# Stepwise mutation of an antibody Fv against carboxymuconolactone decarboxylase

Target, carboxymuconolactone decarboxylase: MPDAIEDTDELPSTAGDLAAEHPDVWEEYADLGKACSEAGPIDGEEKRLVKLALAAGSESEGAVHSHVRRALEEGVDPEALRHVALLAVPTIGFPKAMAVLTWIDDLVDAE

Starting Fv, with heavy (H:) and light (L:) chains each numbered sequentially: VH: QVELVQSGAEVKKPGESLKISCKGSGYTSIFIIMGWVRQAPGKGLEWMGEIYLYFGQTEYSPSFQGQVTISADKSISTAYLQWSSLKASDTAMYYCARNGRSGLALAYWGQGTLVTVSS VL: DIALTQPASVSGSPGQSITISCTGTSSDGDLSRFVSWYQQHPGKAPKLMIYEVSKRPSGVSNRFSGSKSGNTASLTISGLQAEDEADYYCSSYDINVARWVFGGGTKLTVL

Predicted complex (target, then binder):
Amino acid sequence: MPDAIEDTDELPSTAGDLAAEHPDVWEEYADLGKACSEAGPIDGEEKRLVKLALAAGSESEGAVHSHVRRALEEGVDPEALRHVALLAVPTIGFPKAMAVLTWIDDLVDAE
Amino acid sequence: QVELVQSGAEVKKPGESLKISCKGSGYTSIFIIMGWVRQAPGKGLEWMGEIYLYFGQTEYSPSFQGQVTISADKSISTAYLQWSSLKASDTAMYYCARNGRSGLALAYWGQGTLVTVSS
Amino acid sequence: DIALTQPASVSGSPGQSITISCTGTSSDGDLSRFVSWYQQHPGKAPKLMIYEVSKRPSGVSNRFSGSKSGNTASLTISGLQAEDEADYYCSSYDINVARWVFGGGTKLTVL
């Protein structure tokens, strides 16, 4: 289905189903994410780490993978990405933060 | 290289207290989880619980909640398993085990501590 | 509470492939990605053979492979050798309650 995936930073694990069944809705969702990303002064690595932290807090494996992949392409230090999992501990608890760490390491340890 | 060295075998009588230890070496991290696994003679493995070494949080299997105490001294990278009053049914091999660098699985295992409780 | 059911025993001849199953209870839904397999020879500590369903630790032969479909995880050993004769345990981690559970174990006999 959708070849129109231009920016998948915020693509949740169920977004594939939405994009397949309702491509126009998916396009509006993607445009919203881009607009939010560009609306304020947070940019660069800071923005990437904040988005990763939001993905970690929502406990979405797909979103964490997406942001980690983008962070690595943008040259972010992999240890900064792992640090986000540690920062999540007081908010989502140790077991869930460890799950986030495994999702980060799925991409950091993939060579 | 990660190694887990457990305290030696114990022979005890019912009602006595006991504290066994598991000292880790090789690699330190704030994400170290130290777990305890029981194996009664001729039986399978039973997860008893775990401690997050540097945070001190513990989690217990419902079967062992209130039956044992798991603790740690992070300054010497050591976890403990403790009974206040042993029963004959506590006779078993007790393994400590530790997560690997990436993940939750028990990648490193101690040699085991045999605890025998009999009159 | 999750419970894991394994066959009590399996057997095979040298050179064959065998599969050991590990099935969770339906009350816990599908097994998570945190499924591990351990090998235990008599008198020895368990050894991690597979983690996160299908990953092999360094030093574990590629004759060992893992998979999962829904509520059932499988360990497959190809090219059976005499030293594969051991007890095999699956284990699953429920991240929401921070608990591992072991299956009852499977005795593999190499005939």

All structures and mutation effects described here were computed, not measured in experiments.

## Step 1: L:Y93F

L:Y93F likely made the Fv a looser binder than the starting design, which remained the parent sequence, meaning the best design so far. In CDR-L3, L:Tyr93 had only grazed target Pro95. Phenylalanine kept the ring and dropped the hydroxyl, suggesting that the hydroxyl mattered, but the variant could not be placed reliably enough to show why.

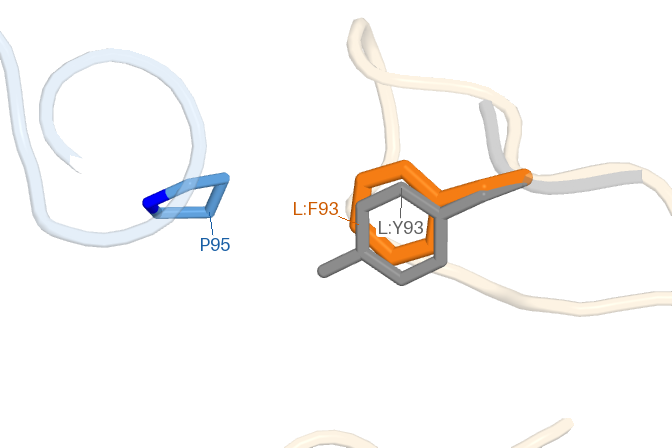
L:Y93F beside target Pro95, with the variant laid onto the parent's pose, the old side chain gray, the new one orange and the target blue. Only one of the repeated predictions is pictured each time, with dashes for its possible hydrogen bonds; the discussion ignores those that don't recur across predictions.

## Step 2: H:R101Q

Predicted affinity decreased after H:R101Q, and the parent sequence was kept. H:Arg101 in CDR-H3 had made only marginal contact with target Arg82, and the glutamine variant gave no dependable binding geometry. Losing the positive charge may have been the cost, though a brush with another arginine did not explain it.

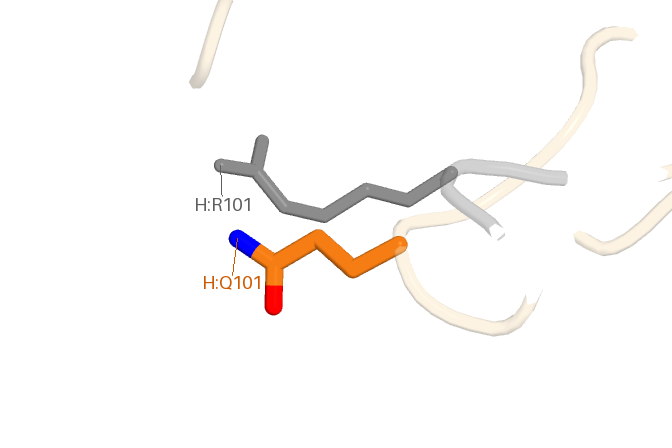
H:R101Q, with no target residue close enough to draw.

## Step 3: H:Y52F

With H:Y52F, predicted binding stayed put, so the parent sequence stood. Both rings at this CDR-H2 position lay against target Phe94, while elsewhere L:Ile95 lost contact with target Lys96. This tyrosine's hydroxyl appeared dispensable, as would suit a mainly nonpolar contact.

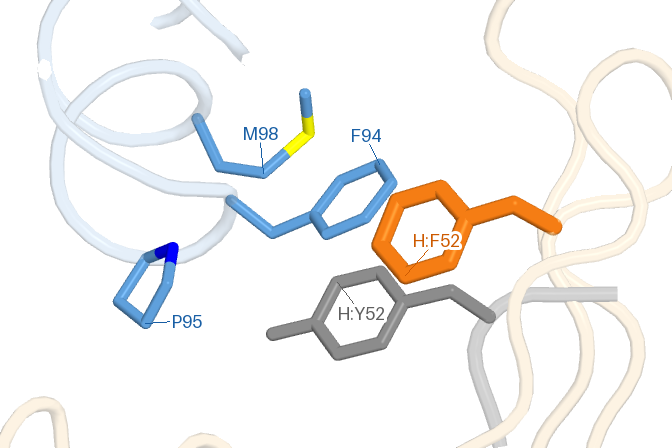
H:Y52F with target Phe94, Pro95 and Met98.

## Step 4: H:S102R

The H:S102R variant was predicted to bind about as strongly as the parent sequence and was not retained. H:Ser102 in CDR-H3 had touched target Asp105 and hydrogen-bonded to it. Arginine formed salt bridges with target Asp105 and Asp109, but also pressed against the positively charged target Arg82. Attraction and repulsion may have cancelled, a reason to consider every neighbor of a new charge.

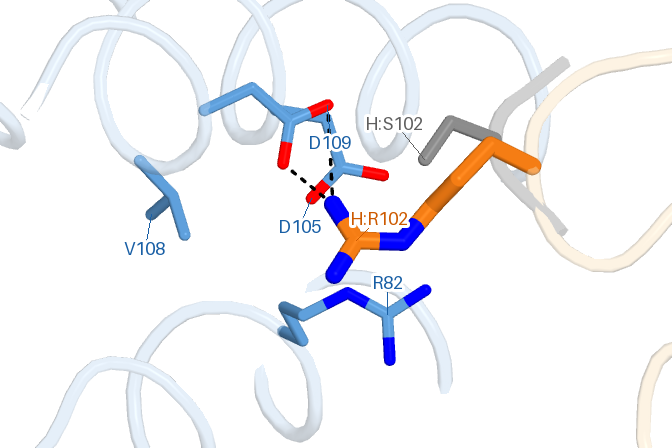
H:S102R with target Arg82, Asp105, Val108 and Asp109.

## Step 5: H:A105G

H:A105G likely loosened binding relative to the parent sequence and was dropped. H:Ala105 in CDR-H3 had no consistent contact with the target, and the variant's placement was uncertain, so contacts offered no explanation. Glycine allows more backbone freedom, which might have unsettled the loop.

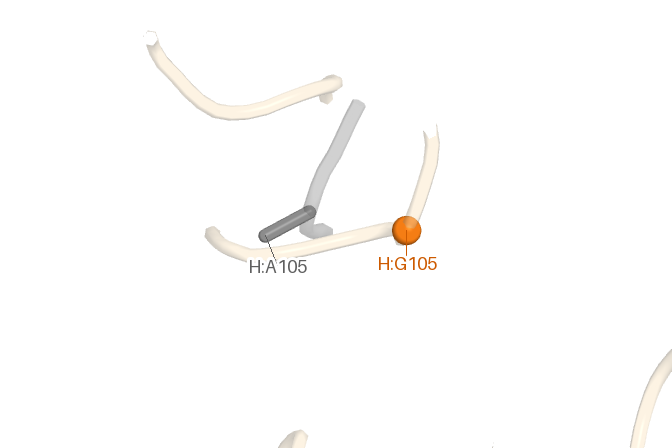
H:A105G, with no target residue within drawing range.

## Step 6: L:N96D

Computed affinity was about maintained following L:N96D, leaving the parent sequence unchanged. Asparagine and aspartate at this CDR-L3 position both just skimmed target Lys96, and the new negative charge formed no salt bridge with it. Elsewhere, H:Gln57 gained contact with target Phe94, without evident benefit.

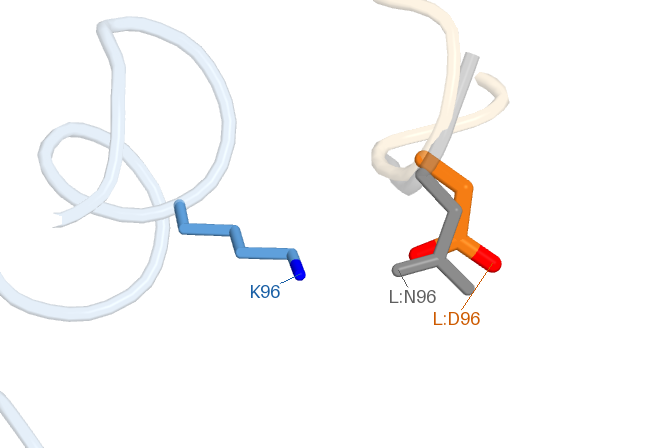
L:N96D beside target Lys96.

## Step 7: L:A98G

With L:A98G, predicted binding went up, and the variant became the parent sequence. L:Ala98 in CDR-L3 had rested against target Pro95, which glycine hardly reached. L:Ile95 also lost its contacts with target Pro95 and Lys96, whereas H:Tyr52 gained target Met98 and H:Gln57 gained target Phe94.

Removing the methyl group may have let the Fv settle differently, trading light-chain packing for heavy-chain packing. The mutated residue's own contacts would not have suggested a gain.

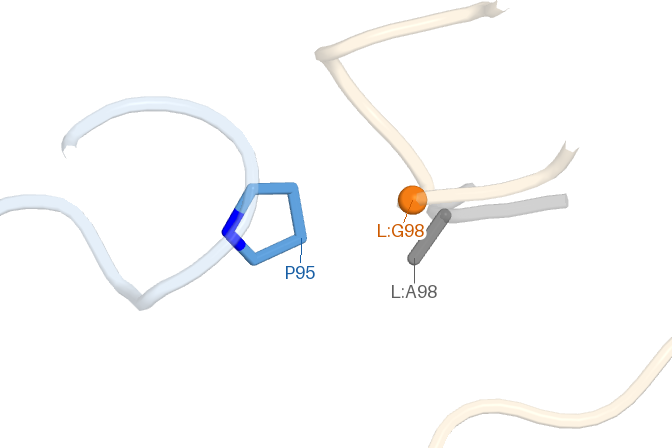
L:A98G beside target Pro95.

## Step 8: H:N99L

The H:N99L variant was predicted to bind far less strongly than the new parent sequence and was discarded. H:Asn99 in CDR-H3 had only brushed target Met98, and no trustworthy complex emerged with leucine. So faint a contact hardly accounted for the large loss. The asparagine amide may have supported the loop through hydrogen bonds that leucine, although similar in size, could not make.

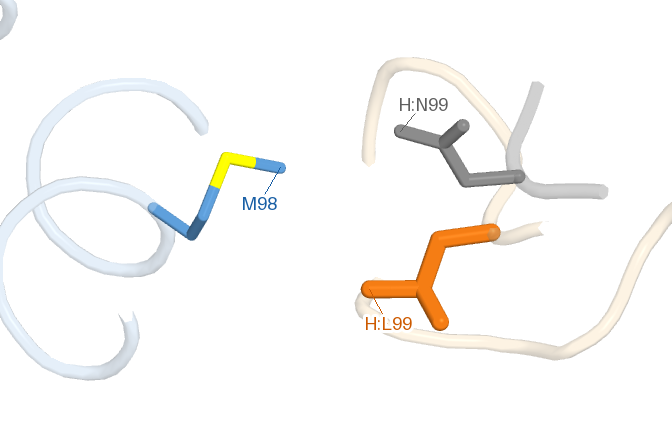
H:N99L beside target Met98.

## Step 9: H:Y52V

H:Y52V likely made the Fv neither tighter nor looser than the parent sequence, which was kept. H:Tyr52 had contacted target Phe94 and Met98, while the smaller valine reached only Phe94. H:Phe31 and H:Ile33 gained contact with that same target ring as H:Gln57 left it. At target Asp109, a salt bridge from H:Arg101 replaced a hydrogen bond from H:Ser102.

These exchanges may have offset one another. Together with H:Y52F, the result suggested that nonpolar contact was enough here, with or without a ring.

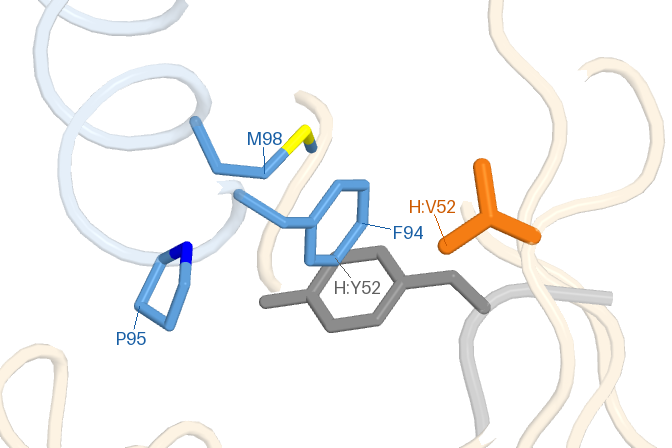
H:Y52V with target Phe94, Pro95 and Met98.

## Step 10: H:I33P

Modelled affinity fell sharply from that of the parent sequence after H:I33P, and the mutation was rejected. H:Ile33 in CDR-H1 had nestled against target Met98, but the proline variant had no well-defined position on the target. Proline restricts the backbone and lacks an amide hydrogen, so it may have distorted the local structure besides removing a useful hydrophobic side chain.

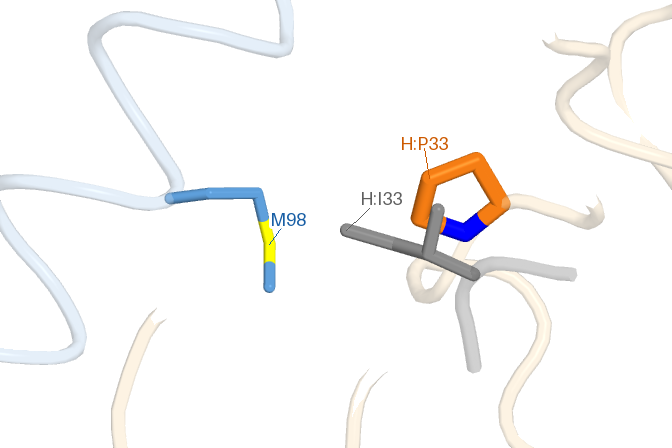
H:I33P beside target Met98.

## Step 11: L:R99L

With L:R99L, predicted binding held level, and the parent sequence stayed. Neither residue at this CDR-L3 position engaged the target consistently. Elsewhere, H:Phe31 reached target Arg82, H:Arg101 formed a salt bridge with target Asp109, and H:Ser102 gained a backbone hydrogen bond with target Thr102. Possibly balancing these gains, H:Tyr52 lost target Met98 and H:Ser102 lost its hydrogen bond to target Asp109.

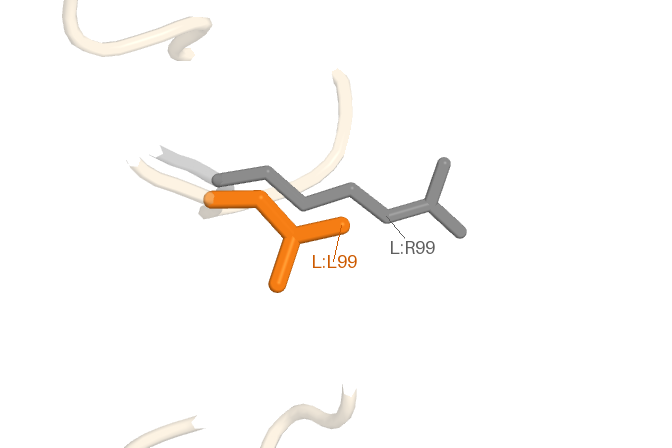
L:R99L, with no target residue near enough to show.

## Step 12: H:A105P

The H:A105P variant was expected to bind less strongly than the parent sequence and was set aside. The alanine had no lasting target contact to lose, and the proline complex could not be modelled with confidence. Since both flexible glycine and rigid proline fared worse, alanine probably suited the shape of CDR-H3.

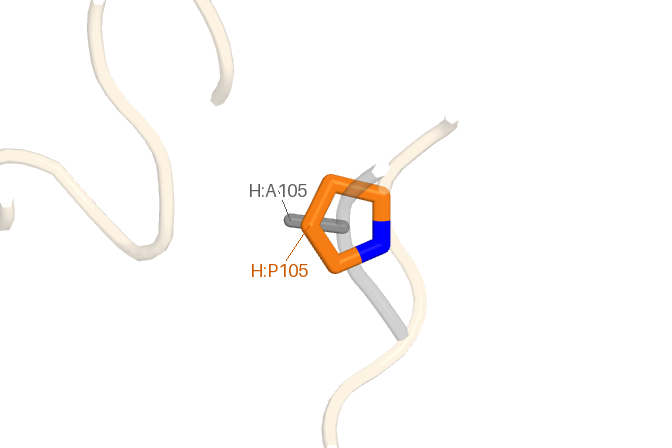
H:A105P, with no target residue close enough to draw.

## Step 13: H:S102A

H:S102A likely left binding about as tight as in the parent sequence and was not carried forward. In this parent, H:Ser102 touched target Asp105 and hydrogen-bonded to target Asp109. Alanine kept neither interaction, while L:Ile95 regained target Lys96. The serine's hydrogen bond apparently added little, perhaps because water could satisfy the aspartate equally well.

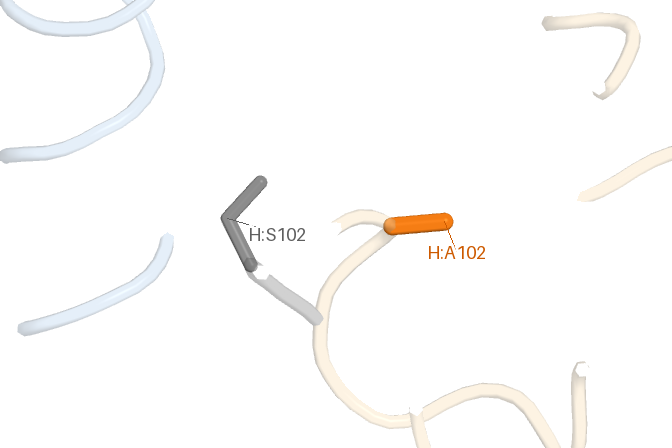
H:S102A, with the parent laid onto the variant's pose and no target residue within drawing range.

## Step 14: H:R101D

Predicted affinity decreased following H:R101D, so the parent sequence was retained. H:Arg101 had lain just within reach of target Arg82, and aspartate made no persistent target contact. H:Ile33 and H:Tyr52 lost target Met98, and H:Gln57 lost target Phe94. Meanwhile, H:Phe31 and H:Ile33 gained target Phe94, and H:Tyr52 gained target Pro95.

Both neutral and acidic replacements had now fared worse. A positive charge may suit this part of the target, where the arginine paired with Asp109 in some variants.

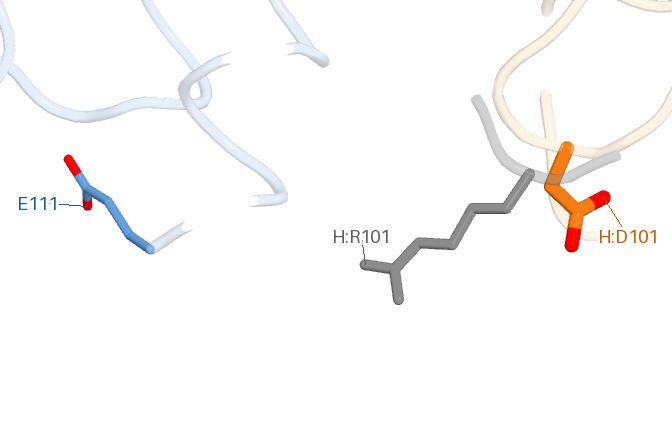
H:R101D beside target Glu111.

## Step 15: L:F34Y

With L:F34Y, predicted binding rose, and the mutation joined L:A98G in the parent sequence. L:Phe34 in CDR-L1 had sat against target Ala99 and Thr102. Tyrosine preserved that packing and added hydrogen bonds to target Thr102 and Trp103, plausibly because the ring already held the new hydroxyl near polar partners.

Other shifts may have contributed. H:Leu104 gained target Ala99 and Thr102, H:Tyr52 lost target Met98, and an H:Arg101 salt bridge again replaced the H:Ser102 hydrogen bond at target Asp109.

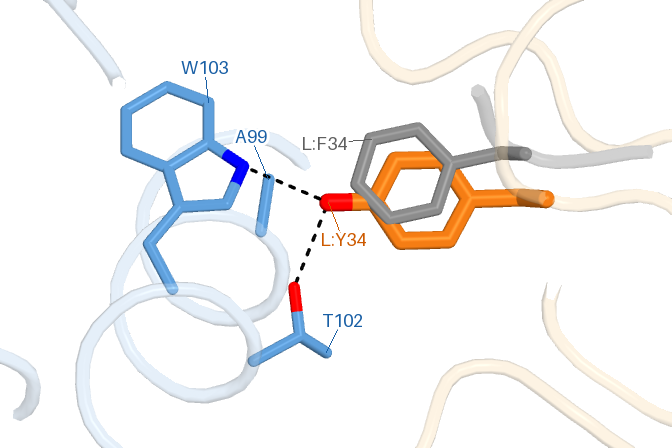
L:F34Y with target Ala99, Thr102 and Trp103.

## Step 16: H:F31W

The H:F31W variant was predicted to bind more strongly than the parent sequence and replaced it. H:Phe31 in CDR-H1 had contacted target Leu86, Met98 and Leu101. Tryptophan kept these and extended to target Ala85, Val89, Phe94 and Ala97. Its larger ring system probably filled this hydrophobic helical surface more completely.

Around it, H:Ile33 moved from target Met98 to Phe94, H:Tyr52 gained target Pro95, and H:Phe55 gained target Val89. H:Gln57 lost target Phe94, and H:Leu104 lost target Thr102.

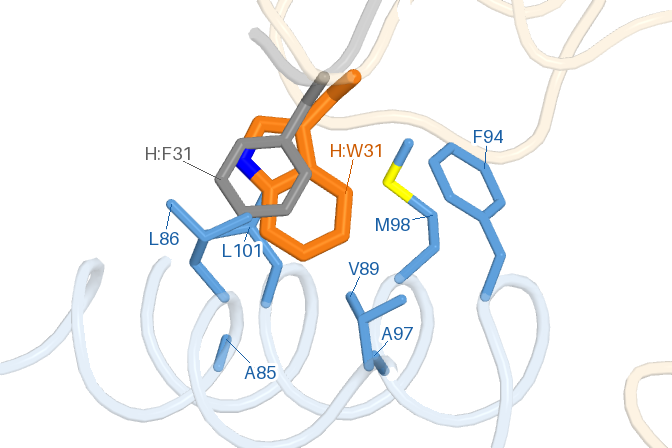
H:F31W with target Ala85, Leu86, Val89, Phe94, Ala97, Met98 and Leu101.

## Final design: H:F31W/L:F34Y/L:A98G

The best design overall: VH: QVELVQSGAEVKKPGESLKISCKGSGYTSIWIIMGWVRQAPGKGLEWMGEIYLYFGQTEYSPSFQGQVTISADKSISTAYLQWSSLKASDTAMYYCARNGRSGLALAYWGQGTLVTVSS VL: DIALTQPASVSGSPGQSITISCTGTSSDGDLSRYVSWYQQHPGKAPKLMIYEVSKRPSGVSNRFSGSKSGNTASLTISGLQAEDEADYYCSSYDINVGRWVFGGGTKLTVL

This Fv was predicted to bind far more strongly than the starting design, although confidence in its modelled interface was only moderate.

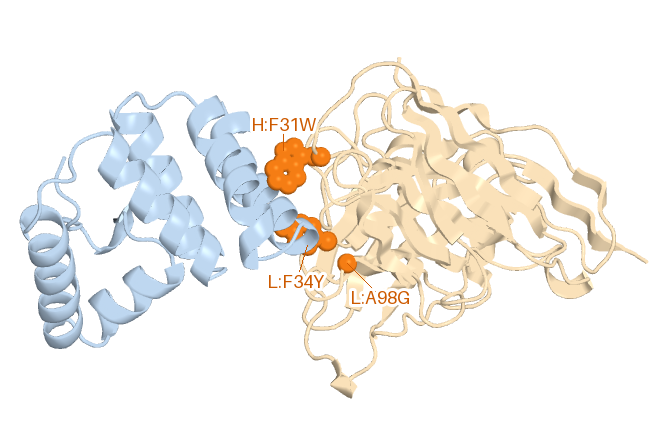
The whole final complex, with the target pale blue, the Fv pale orange and H:F31W/L:F34Y/L:A98G marked by orange spheres.

## What the predictions favored against this target

The predictions favored broad hydrophobic coverage of the target helices around Leu86, Val89, Phe94 and Met98. A large aromatic residue, H:Trp31, anchored this patch, supported by H:Ile30, H:Ile33, H:Tyr52, H:Phe55 and H:Leu104. Phenylalanine or valine served about as well as H:Tyr52 in earlier parents.

Near target Thr102 and Trp103, they favored a ring that could also hydrogen-bond, L:Tyr34. Beside target Pro95, L:Gly98 was preferred to alanine and L:Tyr93 to phenylalanine. Basic residues met the target's acids, with L:Arg33 pairing with Glu61 and Asp106, and L:Lys55 with Asp106, though no step tested these salt bridges.

The mutations to avoid were above all H:I33P and H:N99L, followed by L:Y93F, glycine or proline in place of H:Ala105, and glutamine or aspartate in place of H:Arg101. Most of these positions made little direct contact, so sparse contact did not mark a residue as free to change. Adding salt bridges in place of H:Ser102, next to target Arg82, brought no predicted gain. The favored changes kept existing aromatic packing and extended it, or trimmed a side chain beside target Pro95, while leaving CDR-H3 intact.